# A minibinder against a Thermonema transcriptional regulator

The target is a transcriptional regulator with an XRE-family HTH domain, from Thermonema.

Target sequence: MLYLGKNIRFLRKRKGWTQEDLANRIGKKKSIIGNYEKGVTEPNLAILMRLGELFGVYWAHLVDCDLSGEPHASFLSDEIQRQIGEYRRQIERLEQENRRLEEKLRRLE

Starting binder sequence: SDEEAEEAALAALEAVAAFKKNDQSLDSARKLLDYLKEKIESTDNPEVARIYLASYIYVNKALIRLLRREERDLRDRDRDRD

The two are predicted to dock like this:
């Protein structure tokens, strides 16, 4: 509640999106976005996590930090680095499976 | 920058869309992985890297599906001959 509505509005405007644009991206009505931004209604954790993914920020920072007051994107950078680490681990596993399948296929040909 | 990230998102979307249009062949998947890997290695912008890594994961999973299909098709062909 502290910064959530302010941050949603700030990040939405930074993307160049209307409230309707954001609503469509998270499967809600425009009025619900307006209520989130005014602090009338709070999104549940699932919606918070989707907003974090959509805006490229860790969802807890939407609540805890005034993102409009930070001139540089230090927590955006931290979340991006976390996602990069996760993606690289996934890629290692996927490339192992790809190599295994390529080898198996070569033997069948 | 936001501009670099938006440019990367468009480039990645266009490349993946072209892959989808070409029936997701083994050759097109391999070429797209090479392209995405080069983009990942050539950037020092973490937002750009994240975008291309996400695309790389998608195409890698598609390649796994294609390889499994090819393996099944070869096995079925051998069974039909026996």
């Amino acid at each position: 509640m502290l910064y959530l509505g302010k941050n949603i509005r700030f990040l939405r405007k930074r993307k160049g999106w209307t409230q309707e644009d954001l609503a469509n991206r998270i499967g809600k009505k425009k009025s619900i976005i307006g209520n989130y931004e005014k602090g009338v209604t709070e999104p549940n954790l699932a919606i918070l996590m989707r907003l974090g993914e959509l805006f490229g920020v860790y969802w807890a920072h939407l609540v805890d930090c005034d993102l409009s007051g930070e001139p540089h994107a230090s927590f955006l950078s931290d979340e991006i680095q976390r996602q990069i680490g996760e993606y690289r681990r996934q890629i290692e596993r996927l490339e192992q499976e790809n190599r295994r399948l390529e080898e198996k296929l070569r033997r069948l040909e | 920058s936001d501009e670099e990230a938006e440019e990367a998102a468009l480039a990645a979307l266009e490349a993946v869309a072209a892959f989808k249009k070409n029936d997701q062949s083994l050759d097109s998947a391999r070429k797209l992985l090479d392209y995405l890997k080069e983009k990942i290695e050539s950037t020092d912008n973490p937002e750009v890297a994240r975008i291309y890594l996400a695309s790389y994961i998608y195409v890698n999973k598609a390649l796994i599906r294609l390889l499994r299909r090819e393996e099944r098709d070869l096995r079925d062909r051998d069974r039909d001959r026996d």

All structures and binding outcomes here are computed predictions, and none has been measured.

## The contact helix and its supporting helices

Trial 1 makes A9->F/E71->A in the binder, and predicted binding is greatly reduced. The starting design remains the baseline, meaning the best design so far. In it, E71 on binder helix 3 forms a salt bridge with target K104, while A9 on helix 1 has no lasting target contact. The variant cannot be placed reliably, so the cost could come from trimming the glutamate, adding a bulky ring, or both.

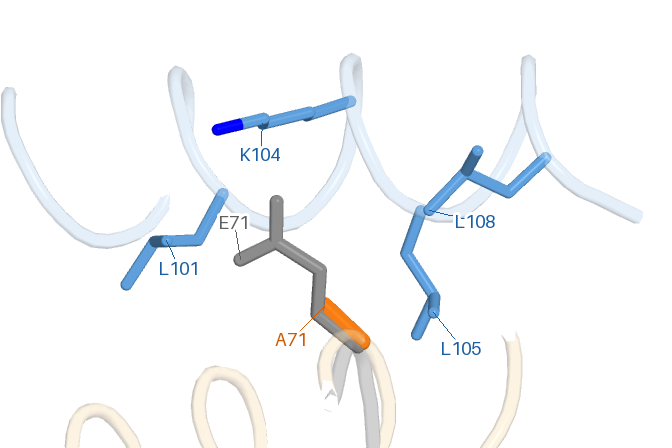
E71->A near target L101, K104, L105 and L108, with the old side chain gray, the new one orange and target residues blue. These views use one predicted model apiece and draw its polar contacts as dashes; the description keeps to bonds found in a majority of the models.

Carrying E38->A in trial 2, the modelled complex appears more stable than the baseline, and the change is kept. This helix 2 position makes no steady contact with the target as either glutamate or alanine, so the contacts do not explain the gain. Alanine's preference for helices may help the binder's own fold.

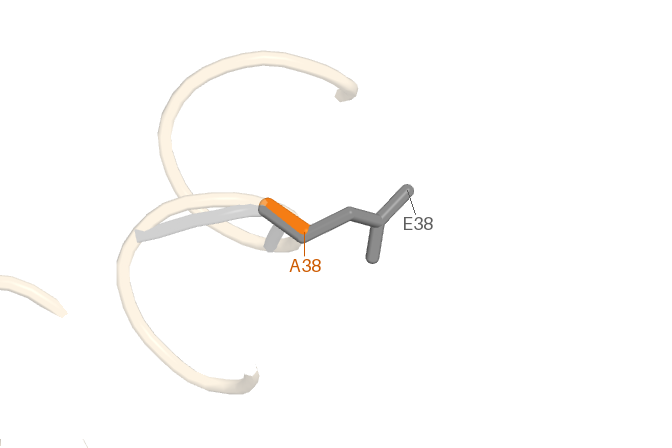
E38->A, with no target residue close enough to be drawn.

Trial 3 changes the binder by Y56->E/L67->Q, and severe impairment of binding is predicted. On helix 3, Y56 lies against target I91 and hydrogen-bonds to E95, while L67 nestles among target N98, L101, E102 and L105. No dependable binding mode remains. Glutamate could repel target E95, and glutamine would cover the leucines less well, but their effects cannot be separated.

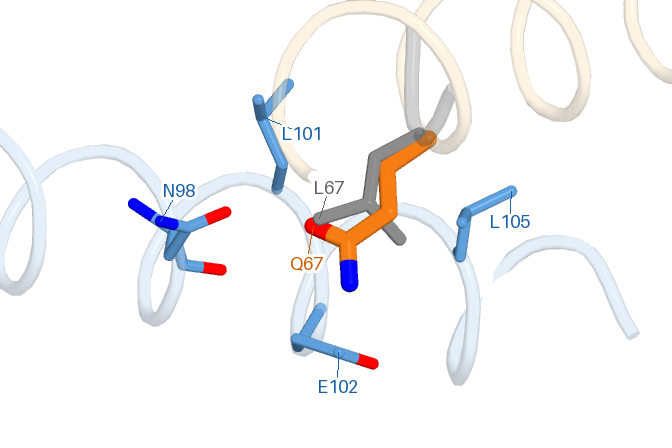
L67->Q beside target N98, L101, E102 and L105.

In trial 4, I57->L/E71->D is predicted to be highly detrimental to binding. Binder I57, midway along helix 3, fits among target Y87, Q90, I91 and L94. Leucine keeps its hydrophobicity but moves the branch, and aspartate keeps the charge facing target K104 but shortens its reach. The variant has no reliable placement, which suggests that shape or length matters at one or both sites.

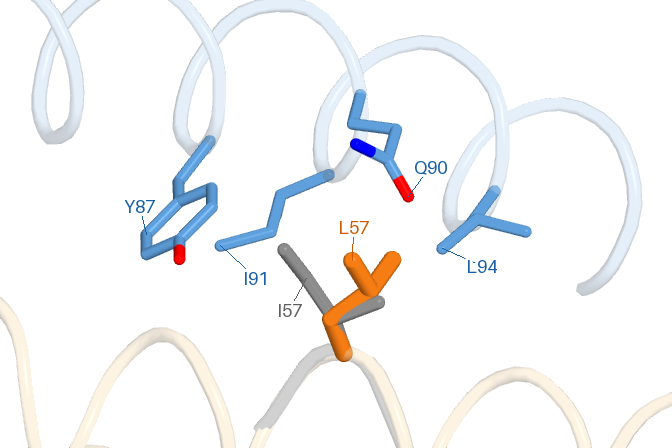
I57->L among target Y87, Q90, I91 and L94.

## Polar contacts with target E102 and N98

Against the baseline, the R30->S variant of trial 5 is predicted to be by far the weaker binder. R30 reaches from binder helix 2 to form a salt bridge with target E102. Serine has neither the length nor the charge to do so, and no convincing complex emerges. Since this change comes alone, the bridge is a plausible anchor.

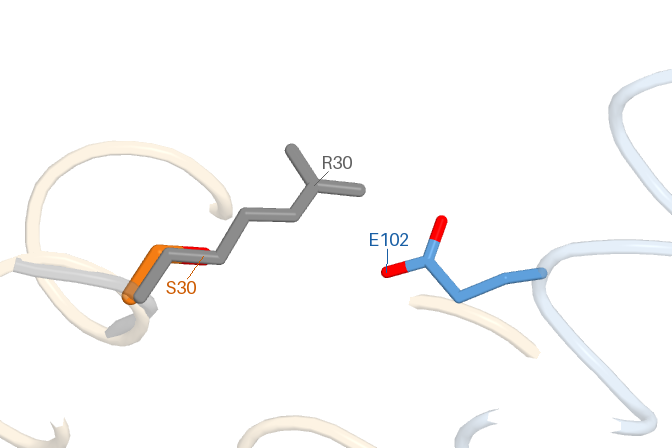
R30->S opposite target E102.

After R30->L/N60->Q in trial 6, predicted binding falls sharply, and the binder's position becomes uncertain. Leucine cannot pair with the charge of target E102. Binder N60 touches target L94 and hydrogen-bonds to N98, a geometry that the longer glutamine might disturb. Losing R30 could be enough to explain the result, so little can be concluded about position 60.

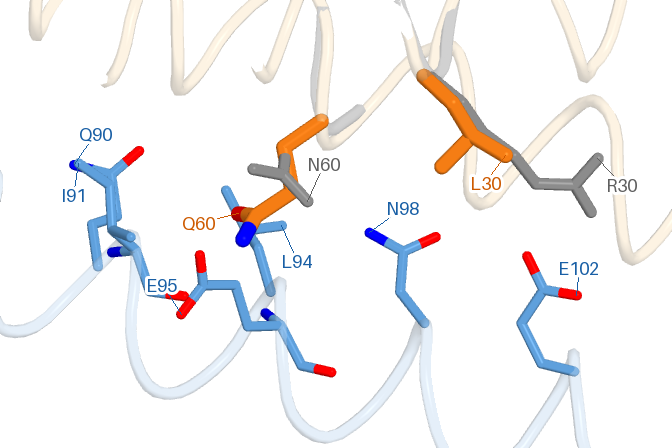
R30->L/N60->Q with target residues including L94, N98 and E102.

## The hydrophobic stripe around target I91

With L53->K/K61->Q in trial 7, the computed complex appears much less stable than the baseline. Binder L53 sits among target I84, Y87, R88 and I91, and binder K61 rests on target L94. Lysine at 53 would bring a positive charge into a largely nonpolar patch beside an arginine. That is a plausible penalty, although there is no trustworthy structure and the glutamine may contribute.

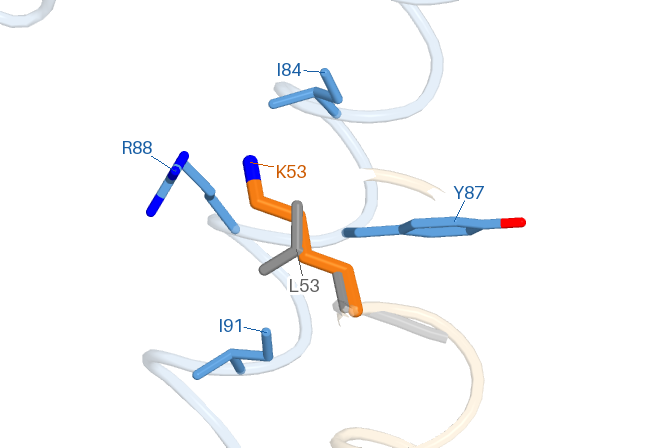
L53->K among target I84, Y87, R88 and I91.

Trial 8 introduces L53->V/E71->Q, and a large loss of predicted binding follows. Valine is nonpolar but would reach less far toward target I84 and R88, while glutamine removes the charge that pairs with target K104. The variant finds no well-defined position, and neither change can be blamed alone.

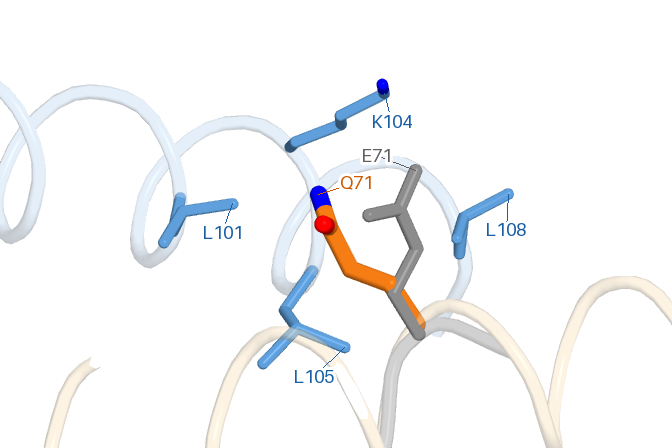
E71->Q near target L101, K104, L105 and L108.

## The ends and middle of helix 3

E70->V/R75->V, in trial 9, is expected to be strongly detrimental to binding. Binder E70 leans on target L105, and binder R75 sits near the like charge of target K104. Valines might seem to suit the leucine and relieve the repulsion, yet no reliable complex results. The contacts offer no clear reason, though beta-branched residues could weaken this end of the helix.

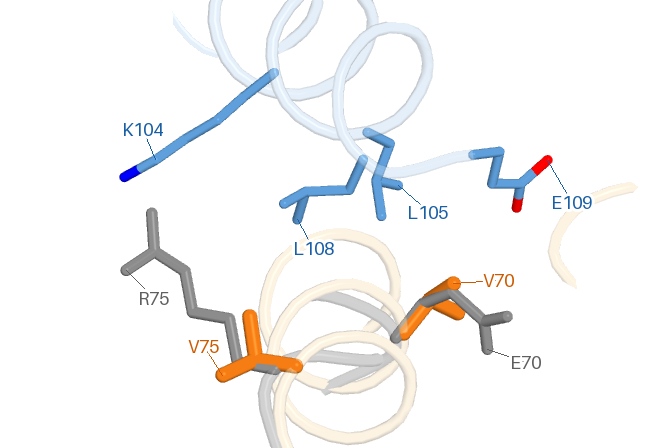
E70->V/R75->V near target K104, L105, L108 and E109.

The A49->E/L74->R variant of trial 10 is predicted to bind more strongly than the baseline, and both changes are carried forward. Where A49 has no steady contact, E49 lies against target I84 and forms a salt bridge with R88. At the far end, R74 gives up leucine's contact with target L108, but touches L105, hydrogen-bonds to its backbone and pairs with E109. Binder A54 loses contact with target Y87. Complementary charges at both ends probably secure the helix, though this trial cannot divide the credit.

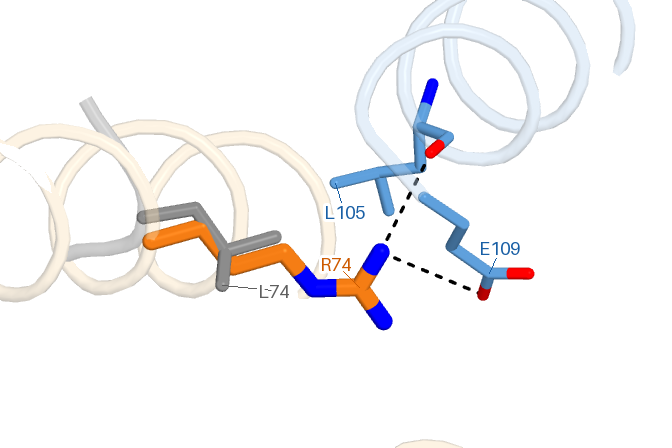
L74->R beside target L105 and E109.

After I57->Q in trial 11, predicted binding is essentially unchanged, so the baseline keeps isoleucine. Glutamine still touches target Y87 and I91, loses L94 and adds a hydrogen bond to Q90. Binder A54 and Y56 also gain packing against target Y87 and E95, respectively. These gains may offset the lost hydrophobic contact.

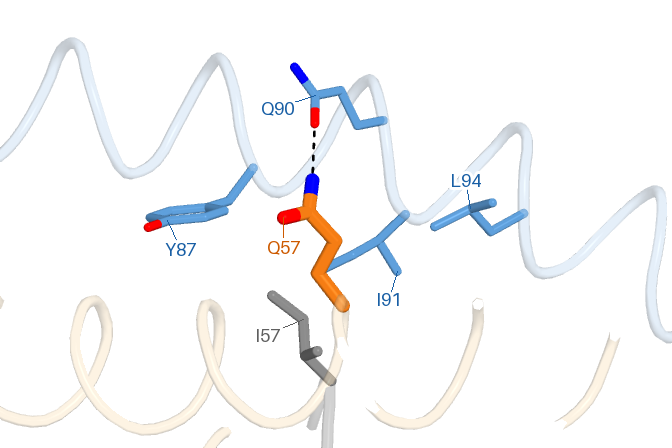
I57->Q among target Y87, Q90, I91 and L94.

## The surfaces around target R88 and K104

Carrying E49->D/R75->S in trial 12, the modelled complex appears less stable than the baseline. Aspartate preserves the salt bridge to target R88 but no longer reaches I84, and serine removes the like charge near target K104 without making a contact. Among other adjustments, binder K37 gains a salt bridge to target E95, and binder I64 loses a backbone hydrogen bond to target N98. Glutamate's extra length may matter at 49, though the loss of R75 could also be responsible.

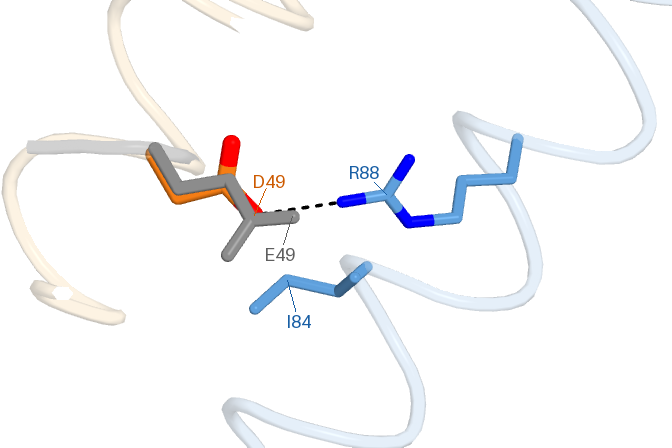
E49->D beside target I84 and R88.

Trial 13 changes the binder by E49->A/E71->D, and the predicted result is impaired binding. Alanine gives up both target I84 and R88, whereas D71 keeps the bridge to target K104 and adds contact with L105. The loss at 49 is therefore the likelier cause, although it is not tested alone.

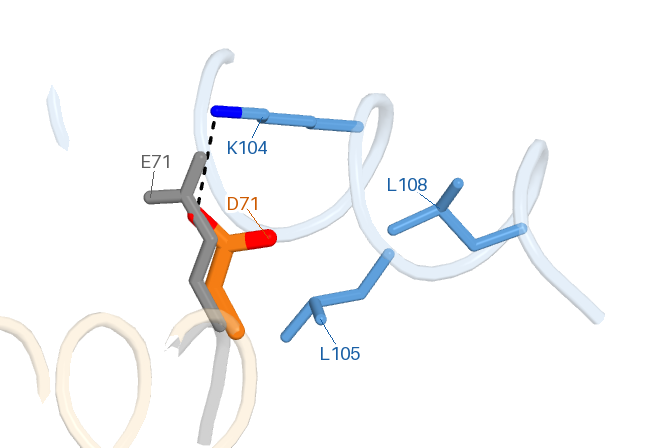
E71->D near target K104, L105 and L108.

In trial 14, E3->A/E71->I is predicted to benefit binding, and the variant becomes the baseline. Position 3, on helix 1, has no steady target contact before or after. Isoleucine at 71 sacrifices the salt bridge but still lies against target K104, and now also meets L101, L105 and L108. Binder Y56 gains packing on target E95, while binder R74 loses its hydrogen bond to the target backbone. Covering the leucines probably outweighs the lost charge pair, though A3 may contribute.

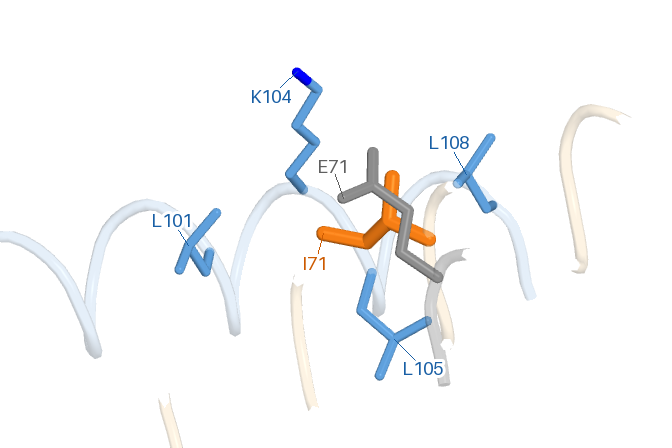
E71->I among target L101, K104, L105 and L108.

## Side chains facing target Y87

Compared with the baseline, the L53->I variant of trial 15 is predicted to be much the weaker binder. Isoleucine retains target Y87 and I91 but loses I84 and R88, and the binder shifts on the target. A new salt bridge from binder K37 to target E95 does not compensate. Since the two side chains are isomers, the patch seems to select for leucine's shape, consistent with the earlier valine and lysine variants.

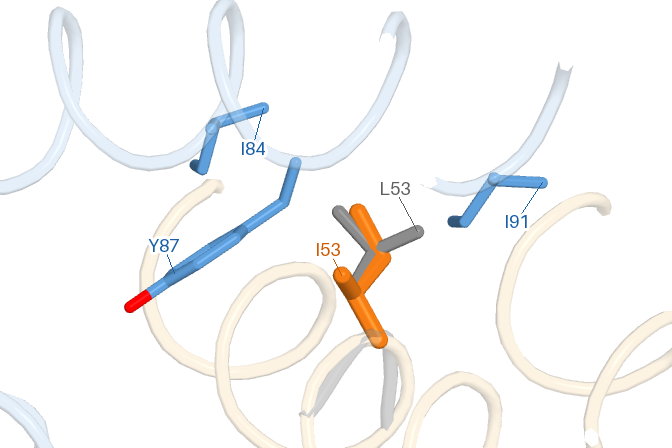
L53->I beside target I84, Y87 and I91.

After I57->V in trial 16, predicted binding stays about the same, and the change is not kept. The smaller valine holds target Y87 and I91 but lets go of Q90 and L94, while binder A54 gains contact with target Y87. As with glutamine, retaining the central contacts may be sufficient.

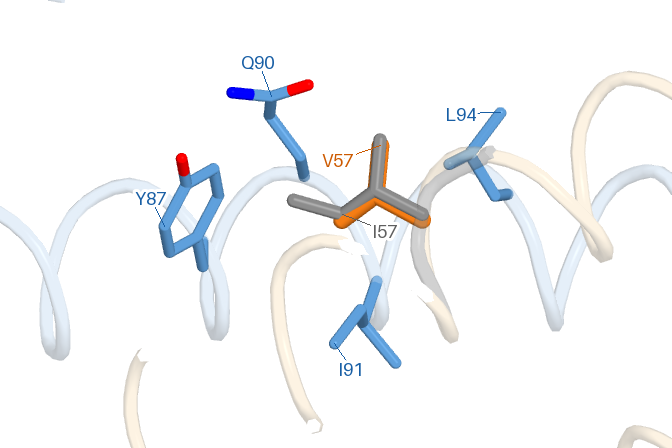
I57->V among target Y87, Q90, I91 and L94.

With I57->V/V59->M in trial 17, the computed complex appears about as stable as the baseline, which stays in place. V57 touches target Y87, Q90 and I91 but not L94, and binder A54 again meets target Y87. Neither valine nor methionine at 59 engages the target steadily, which may explain why this further helix 3 change makes little difference.

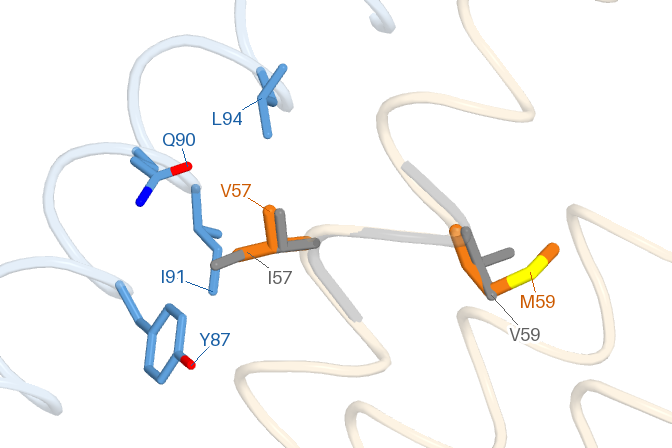
I57->V/V59->M with target Y87, Q90, I91 and L94.

## The interface as a whole

The best design comes from trial 14. It carries E3->A/E38->A/A49->E/E71->I/L74->R, has a confidently modelled interface and is predicted to bind far better than the starting design.

Final binder sequence: SDAEAEEAALAALEAVAAFKKNDQSLDSARKLLDYLKAKIESTDNPEVERIYLASYIYVNKALIRLLRREIRDRRDRDRDRD

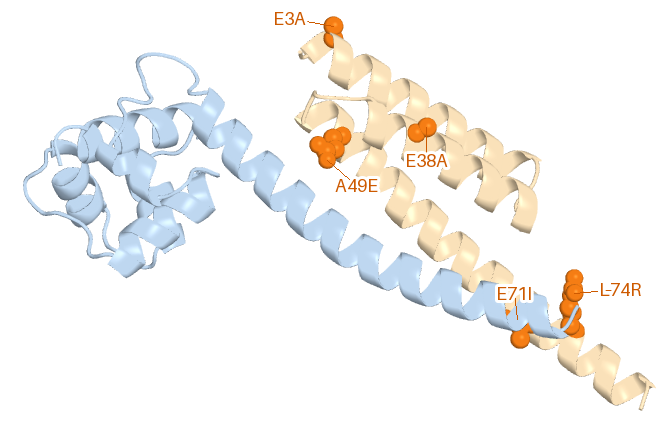
The final complex, with the target pale blue, the binder pale orange and side chains that differ from the start as orange spheres.

The predictions favor a long binder helix that covers the target's helical stripe from I80 to L108. They prefer leucine at binder position 53, and the best design has isoleucine at 71 against the target's leucines. Position 57 accepts isoleucine, valine or glutamine. Binder Y56, I64 and L67 supply further packing, and R50 and N60 hydrogen-bond to target Q83 and N98, though none of these is tested alone.

Around this stripe, the predictions favor long, complementary charged side chains: binder R30 for target E102, E49 for target R88 and R74 for target E109. They argue most directly against removing R30 or reshaping L53. Paired changes also caution against shortening E49, putting glutamate at 56 with glutamine at 67, combining leucine at 57 with aspartate at 71, or placing valines at 70 and 75.